The target is thioredoxin-dependent peroxiredoxin.

Target sequence: MTHLKEGDKAPDINAEDQNGNPIKLSDFKGKKVVLYFYPKDDTPGCTAEACNFRDNYQDLKDKGFELIGVSADTAAKHQKFATKYDLPFALIPDTEKEVIEAYGVWGLKKFMGREYDGIHRETFVIDEEGKIAKIYLKVKTKEATEQILADFS

Starting minibinder sequence: EEFFNAAISFLADQLDRILEKKDQNDPRVRRGKRRFRRLQRRLYRKGYAVERKQRRLGLEEPSEADYQALLVLVEAQIAVLDALAQ

Here is the predicted structure of the unmutated complex.
């Protein structure tokens, strides 16, 4: 669970997307940013979430949202994932977990009695001034866009 | 969907972590990877089939038989991970 709270200044991002294009959070001033974190490319939940965002991408853009996905997968894996599912948005290959840790989404997970550290599926909406407007600790992967827009309409 | 999504995420993440510390040319590692991937394909097929069945029949949860079939595949993959980790 993230340490961040709604109203906090969003941790800075100075990274690249899967194609090597620079991504700086400051470049999105004046727009809302949906920044979503997911455990791993091309897995059922992550694919459902990405495809929901893809299917609603133009509606999000029309409503003033930019969209960025983050996992610890490599740029090459992100390129394959984006090509396979025709994803039109940026995926940050946060292999060193700089963004993941700054947003506090790296932590203890449990499965069938086994504990391990991993990425929690959490989504942040960053407002036009760079402050966290909303945090989703429990994302509805097949309804991710609908979940967000319900709070911003 | 919760069990299936959680299982896949866990299994894929653990495999990557184990393999980071292993010699990819080791025959035992190569055999373990092949077995893991074979089981993973079966888990994907069964998991999606169960989800389609639930959606078609309006079920909130998988049948006991379907859940047990998924669990057998997950446990087999965990056993492969444990062997690879040694």
């Amino acid at each position: 669970m993230t340490h961040l709270k709604e109203g906090d200044k969003a941790p800075d991002i100075n990274a690249e997307d899967q194609n090597g294009n620079p991504i700086k959070l400051s470049d999105f001033k004046g727009k809302k940013v949906v920044l979503y974190f997911y455990p791993k490319d091309d897995t059922p939940g992550c694919t459902a979430e990405a495809c929901n965002f893809r299917d609603n991408y133009q509606d999000l853009k029309d409503k003033g949202f930019e969209l960025i996905g983050v996992s610890a997968d490599t740029a090459a894996k992100h390129q394959k994932f984006a090509t396979k599912y025709d994803l039109p948005f940026a995926l940050i290959p946060d292999t060193e977990k700089e963004v993941i840790e700054a947003y506090g989404v790296w932590g203890l997970k449990k499965f069938m009695g086994r504990e391990y550290d991993g990425i929690h599926r959490e989504t942040f909406v960053i407002d036009e001034e760079g402050k966290i407007a909303k945090i989703y600790l429990k994302v509805k992967t097949k309804e991710a866009t609908e979940q967000i827009l319900a709070d911003f309409s | 969907e919760e069990f299936f999504n959680a299982a896949i995420s866990f299994l894929a993440d653990q495999l990557d972590r184990i393999l980071e510390k292993k010699d990819q040319n080791d025959p035992r590692v190569r055999r373990g990877k092949r077995r893991f991937r074979r089981l993973q394909r079966r888990l994907y097929r069964k998991g999606y089939a169960v989800e389609r069945k639930q959606r078609r029949l309006g079920l909130e949860e998988p049948s006991e038989a379907d859940y047990q079939a998924l669990l057998v595949l997950v446990e087999a993959q965990i056993a492969v991970l444990d062997a690879l980790a040694q």

Every structure and binding effect described here is computed, and none has been measured.

## Round 1: F3→V

It would seem that F3→V leaves predicted affinity lower than that of the starting design, which remains the baseline. In binder helix 1, F3 lies against target F111 and M112. Valine only grazes F111, and binder I78 also loses its contact with M112. The shorter side chain probably cannot cover this hydrophobic patch as the ring does.

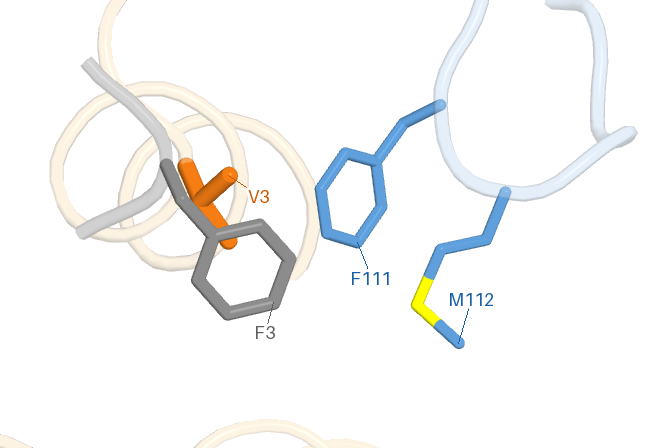
F3→V beside target F111 and M112, with the old side chain in gray, the new one in orange and target residues in blue. In every panel, a dashed line is a polar contact in that particular model; the discussion ignores those that don't recur across predictions.

## Round 2: A6→T/Q14→D

Modelled binding by the A6→T/Q14→D variant trails the baseline by a wide margin, and both helix 1 mutations are dropped. In the baseline, binder A6 sits against target F111 and binder Q14 brushes target Y116. The variant cannot be placed reliably on the target, so there are no new contacts to read. Threonine might crowd F111, or aspartate might be poorly solvated beside Y116, but the two effects cannot be separated.

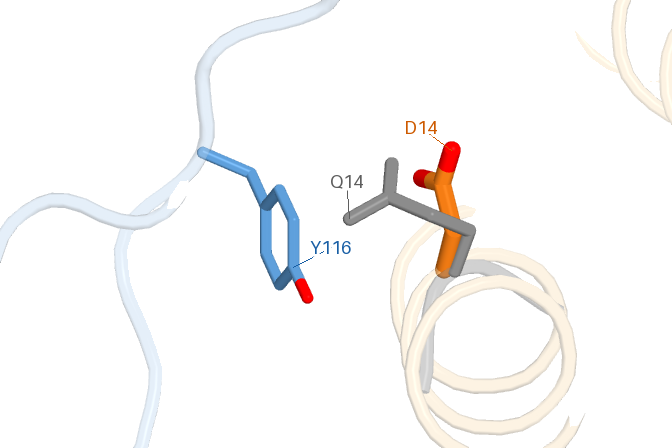
Q14→D near target Y116, with the variant laid onto the earlier design's pose.

## Round 3: Y48→F

Scoring Y48→F suggests essentially unchanged predicted binding, so tyrosine stays. Either ring at this helix 2 position rests on target P44, which implies that the hydroxyl adds little. Elsewhere, binder D16 gains a salt bridge to target K77, while binder N5 and Y44 lose their hydrogen bonds to the backbone of target G45 and D42, respectively. These shifts may offset one another.

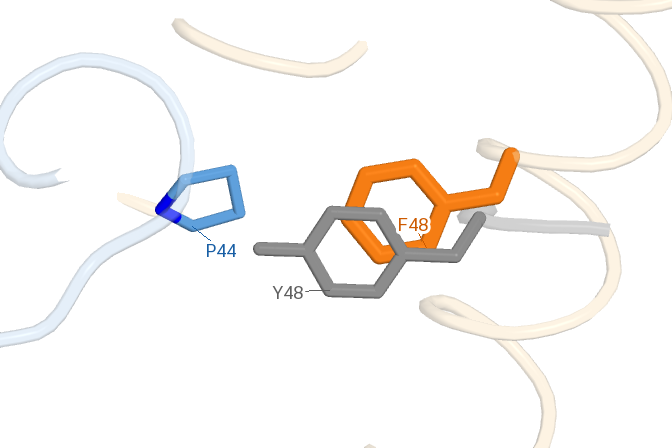
Y48→F next to target P44.

## Round 4: Q14→I/R17→K

The Q14→I/R17→K variant is predicted to bind about as well as the baseline and is set aside. In helix 1, isoleucine makes fuller contact with target Y116 than glutamine does, and lysine preserves arginine's hydrogen bond to the backbone of target D117. Binder E1 loses its salt bridge to target K142. Taken together, the extra nonpolar contact and the other changes bring no net benefit.

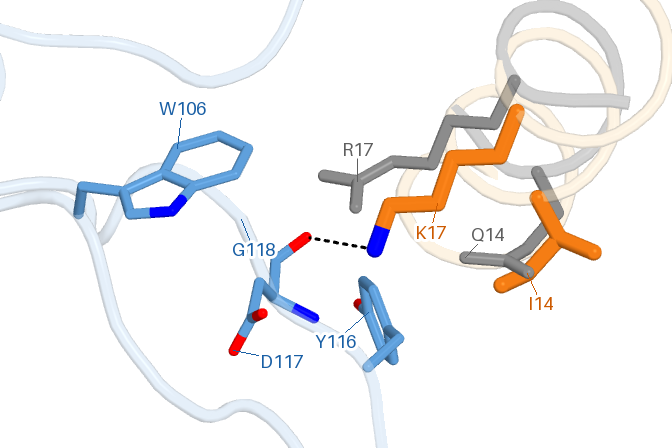
Q14→I and R17→K with target W106, Y116, D117 and G118.

## Round 5: I8→S

For the binder carrying I8→S, computed association with the target is strongly favored over the baseline, and this variant becomes the new baseline. In helix 1, I8 contacts target T43 and P44, whereas serine keeps only P44.

The neighbors change as well. Binder S9 now meets target P39, and binder D13 lies against target K40 and forms a salt bridge with it. Binder A12 loses its close contact with K40, and binder Y44 its hydrogen bond to the backbone of target D42. One reading is that the bulky, branched isoleucine props the helix away from this target loop, and serine lets it settle.

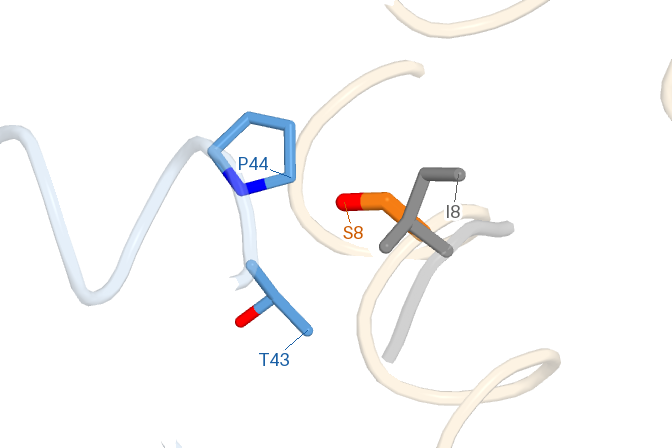
I8→S beside target T43 and P44.

## Round 6: E2→S/S9→D

Scoring of E2→S/S9→D places it above the baseline in predicted binding, and both mutations are carried forward. Binder position 2, in the N-terminal loop, has no persistent target contact with either side chain. In helix 1, D9 keeps serine's contact with target P39 and adds a hydrogen bond to target T43 and a salt bridge to target R121. A carboxylate suits a site offering both a donor and a positive charge, so D9 is a plausible explanation, although neither mutation is tested alone.

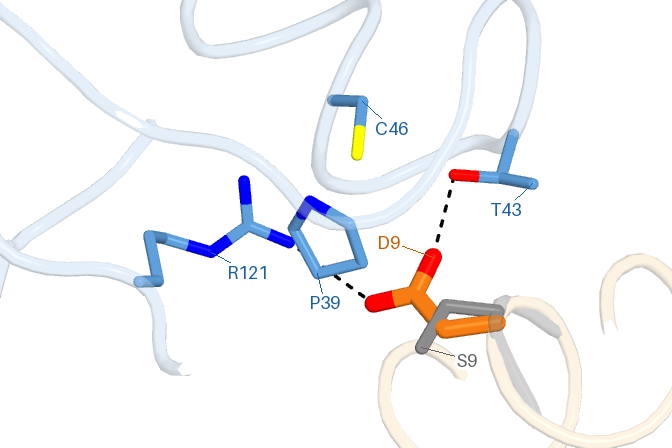
S9→D among target P39, T43, C46 and R121.

## Round 7: R55→E

R55→E appears to leave predicted affinity where it was, and the baseline stands. In helix 2, R55 holds a positive charge near target K142. Glutamate removes that potential repulsion but finds no lasting partner on the target. Long, flexible side chains screened by water may feel little of the like charge in the first place.

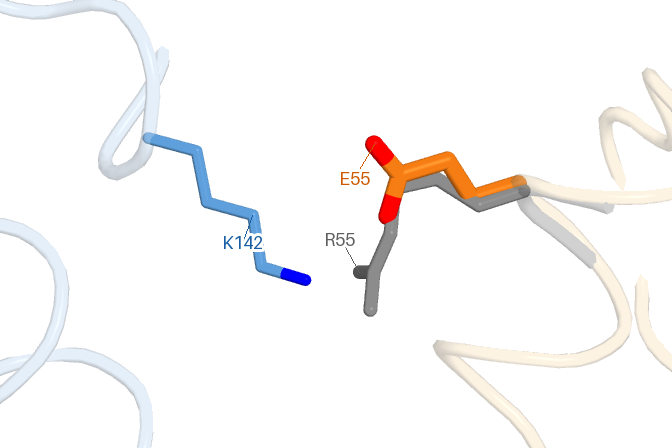
R55→E near target K142.

## Round 8: E61→R/E75→K

Computed binding by the E61→R/E75→K variant resembles that of the baseline, so neither charge reversal is kept. Binder position 61 lies in a loop and has no regular target contact before or after. In helix 3, E75 skims target M112 and K75 lies more fully against it, presumably through its aliphatic stem. That contact seems too peripheral to matter.

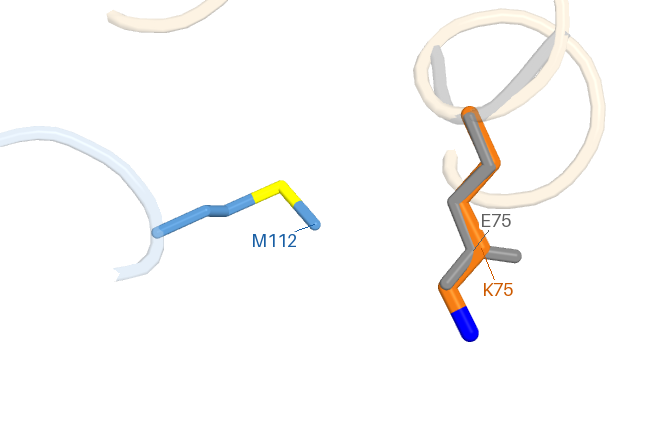
E75→K beside target M112.

## Round 9: Y44→F/R55→K

Scoring Y44→F/R55→K points to little change in expected binding, and the baseline is retained. Both positions are in helix 2. Phenylalanine keeps tyrosine's contact with target P44, and lysine no longer sits close to target K142. The hydrogen bond from binder Y44 has been absent since round 5, which may explain why its hydroxyl looks dispensable.

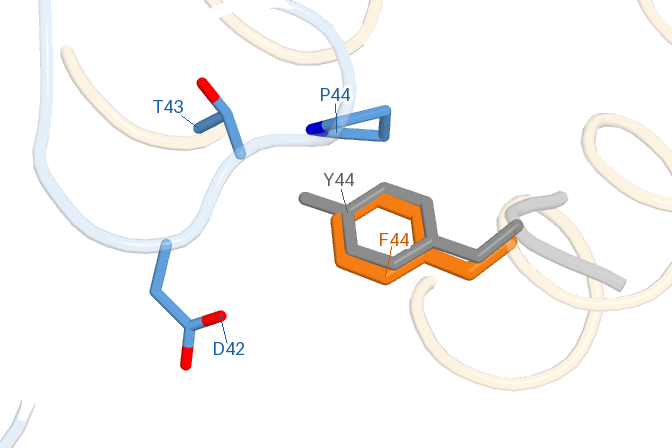
Y44→F with target D42, T43 and P44.

## Round 10: A7→F

With A7→F, the prediction is weaker binding than the baseline, so alanine stays. In helix 1, A7 sits against target F111. Phenylalanine keeps that contact, reaches target Y116 and makes a backbone hydrogen bond to it, while binder E1 gains a salt bridge to target R121. These added contacts do not explain the loss. Possibly a large ring fits here only by shifting the helix into a less favorable position.

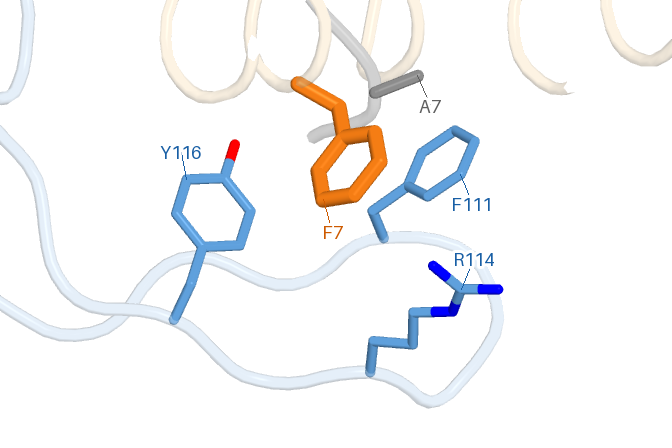
A7→F with target F111, R114 and Y116, the old binder laid onto the new pose.

## Round 11: D13→I

For the binder carrying D13→I, modelled association is favored over the baseline, and the mutation is adopted. Going into this round, D13 in helix 1 touches target K40 but no longer shows the salt bridge seen in round 5. Isoleucine keeps the K40 contact and extends to target Y116. A lysine stem and a tyrosine ring both offer nonpolar surface, which probably suits a hydrocarbon side chain better than a carboxylate.

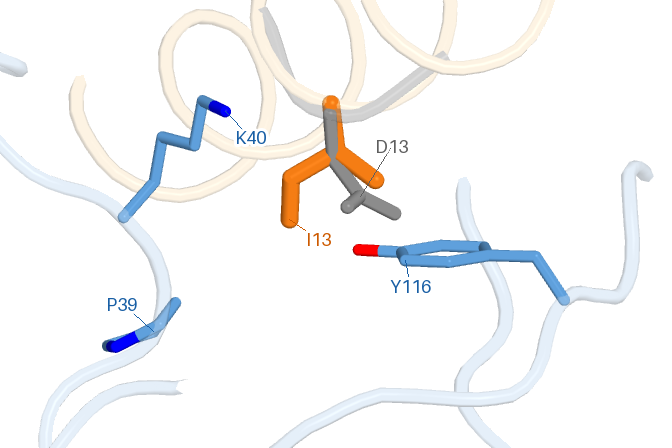
D13→I among target P39, K40 and Y116.

## Round 12: A12→Q

Scoring of A12→Q puts it level with the baseline in predicted binding, and it is not taken forward. In helix 1, A12 is only just within reach of target K40 and T43, while glutamine lies against both. The added contact may only repay the cost of ordering a flexible, polar side chain.

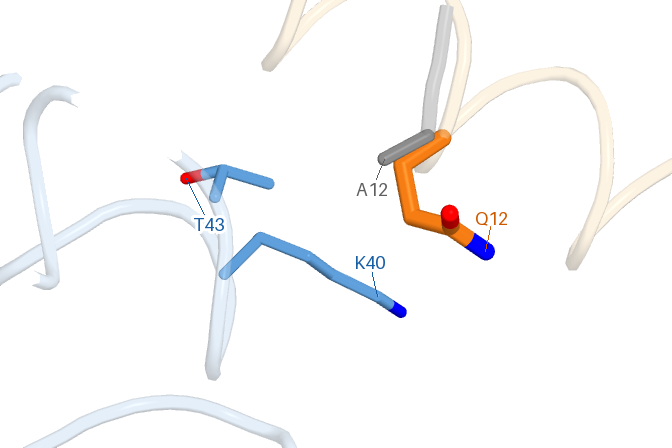
A12→Q beside target K40 and T43.

## Round 13: A12→E

It would seem that A12→E leaves computed affinity about where it was, so alanine again remains. Like glutamine, glutamate turns a glancing approach to target K40 and T43 into fuller contact, but no salt bridge with K40 appears. Binder position 12 looks tolerant of both extra length and negative charge.

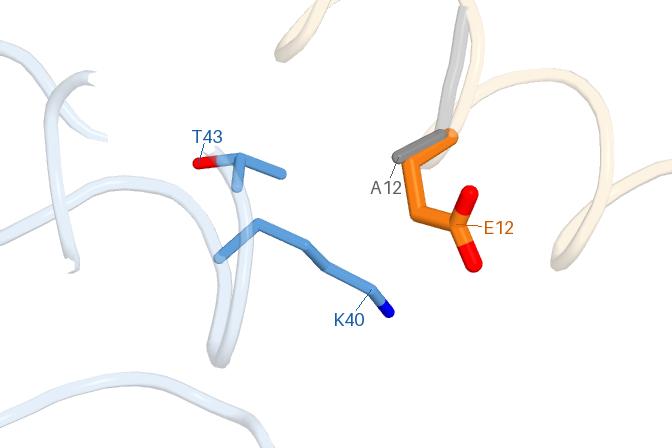
A12→E beside target K40 and T43.

## Round 14: I13→K

Predicted binding by the I13→K variant falls far behind the baseline, and isoleucine is kept. Binder I13 rests against target K40 and Y116, whereas the lysine variant yields no trustworthy bound arrangement. A likely reason is that it brings a positive charge next to K40 while giving up a compact nonpolar contact. This fits round 11, since isoleucine outperforms both charged residues tried here.

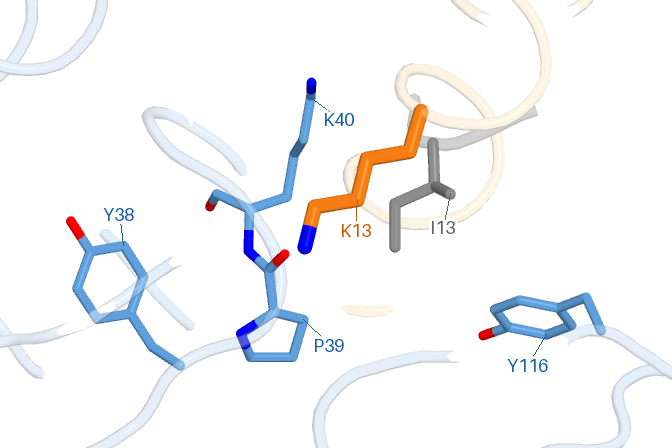
I13→K with target Y38, P39, K40 and Y116, the variant laid onto the earlier design's pose.

## Round 15: E1→A

Scoring E1→A suggests that modelled binding is essentially unchanged, and the baseline holds. Binder E1, in the N-terminal loop, makes only marginal contact with target R121, and alanine has no consistent partner. The salt bridges of E1 come and go in earlier rounds, as expected of a mobile terminus that contributes little.

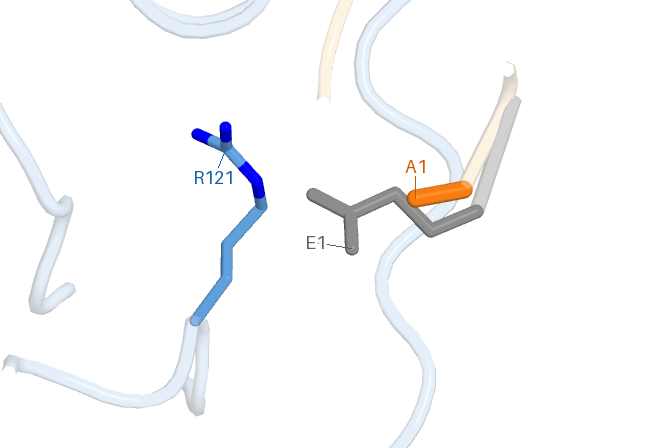
E1→A near target R121.

## Round 16: Y48→A

The Y48→A variant is expected to bind about the same as the baseline and is not adopted. Removing the ring from helix 2 ends this position's contact with target P44 at no evident cost. In the baseline, binder F4, S8 and Y44 also touch P44, so Y48 may be redundant.

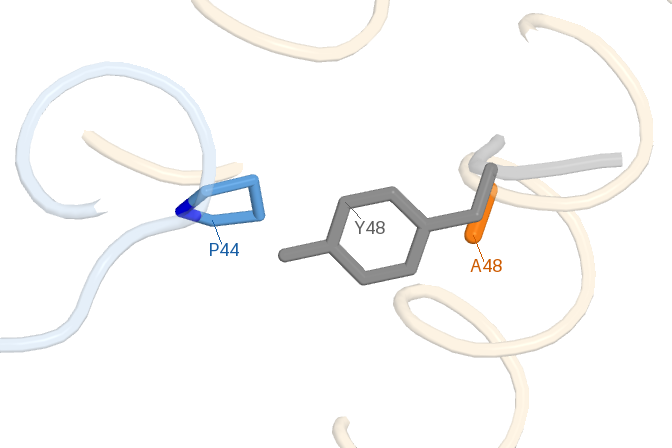
Y48→A next to target P44.

## The resulting design

The best design in the series is the baseline set in round 11. It carries E2→S/I8→S/S9→D/D13→I, ranks far above the start in predicted binding and has a confidently modelled interface.

Final sequence: ESFFNAASDFLAIQLDRILEKKDQNDPRVRRGKRRFRRLQRRLYRKGYAVERKQRRLGLEEPSEADYQALLVLVEAQIAVLDALAQ

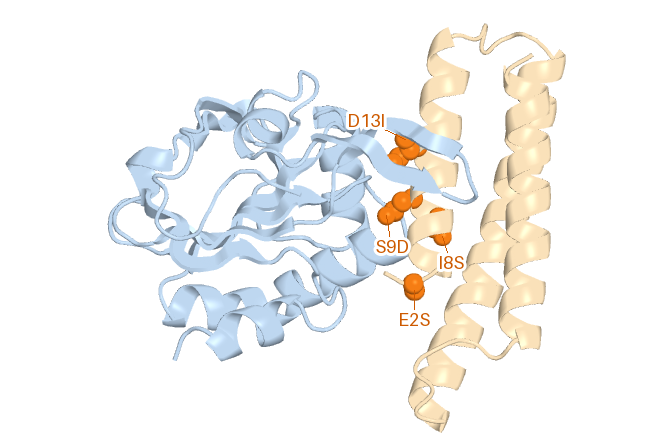
The whole final complex, with the target in pale blue, the binder in pale orange and the side chains that differ from the start as orange spheres.

## What this target wants from a binder

The predictions favor an interface carried mainly by binder helix 1. Facing target F111 and M112, they prefer phenylalanine to valine at binder position 3, while position 7, also against F111, does better with alanine than with a ring. Along the target loop from P39 to P44, they favor a small residue such as serine at position 8. Aspartate at position 9 pairs with target T43 and R121, though its benefit is seen only together with E2→S. Position 13 does best with nonpolar isoleucine against target K40 and Y116.

Other contacts support the final model but are not tested by mutation. Binder F10 lies against target F111, R114 and Y116, and binder L71, V74 and I78 help cover target F111 and M112. Salt bridges join binder D16 to target K40 and K77, binder E51 to target K142, and binder D82 to target R114.

The substitutions tried at binder positions 1, 12, 17, 44, 48, 55, 61 and 75 make little predicted difference, even when they add contact. The predictions argue against shrinking F3, placing bulk at positions 7 or 8, combining A6→T with Q14→D, and putting a charge, especially a positive one, at position 13.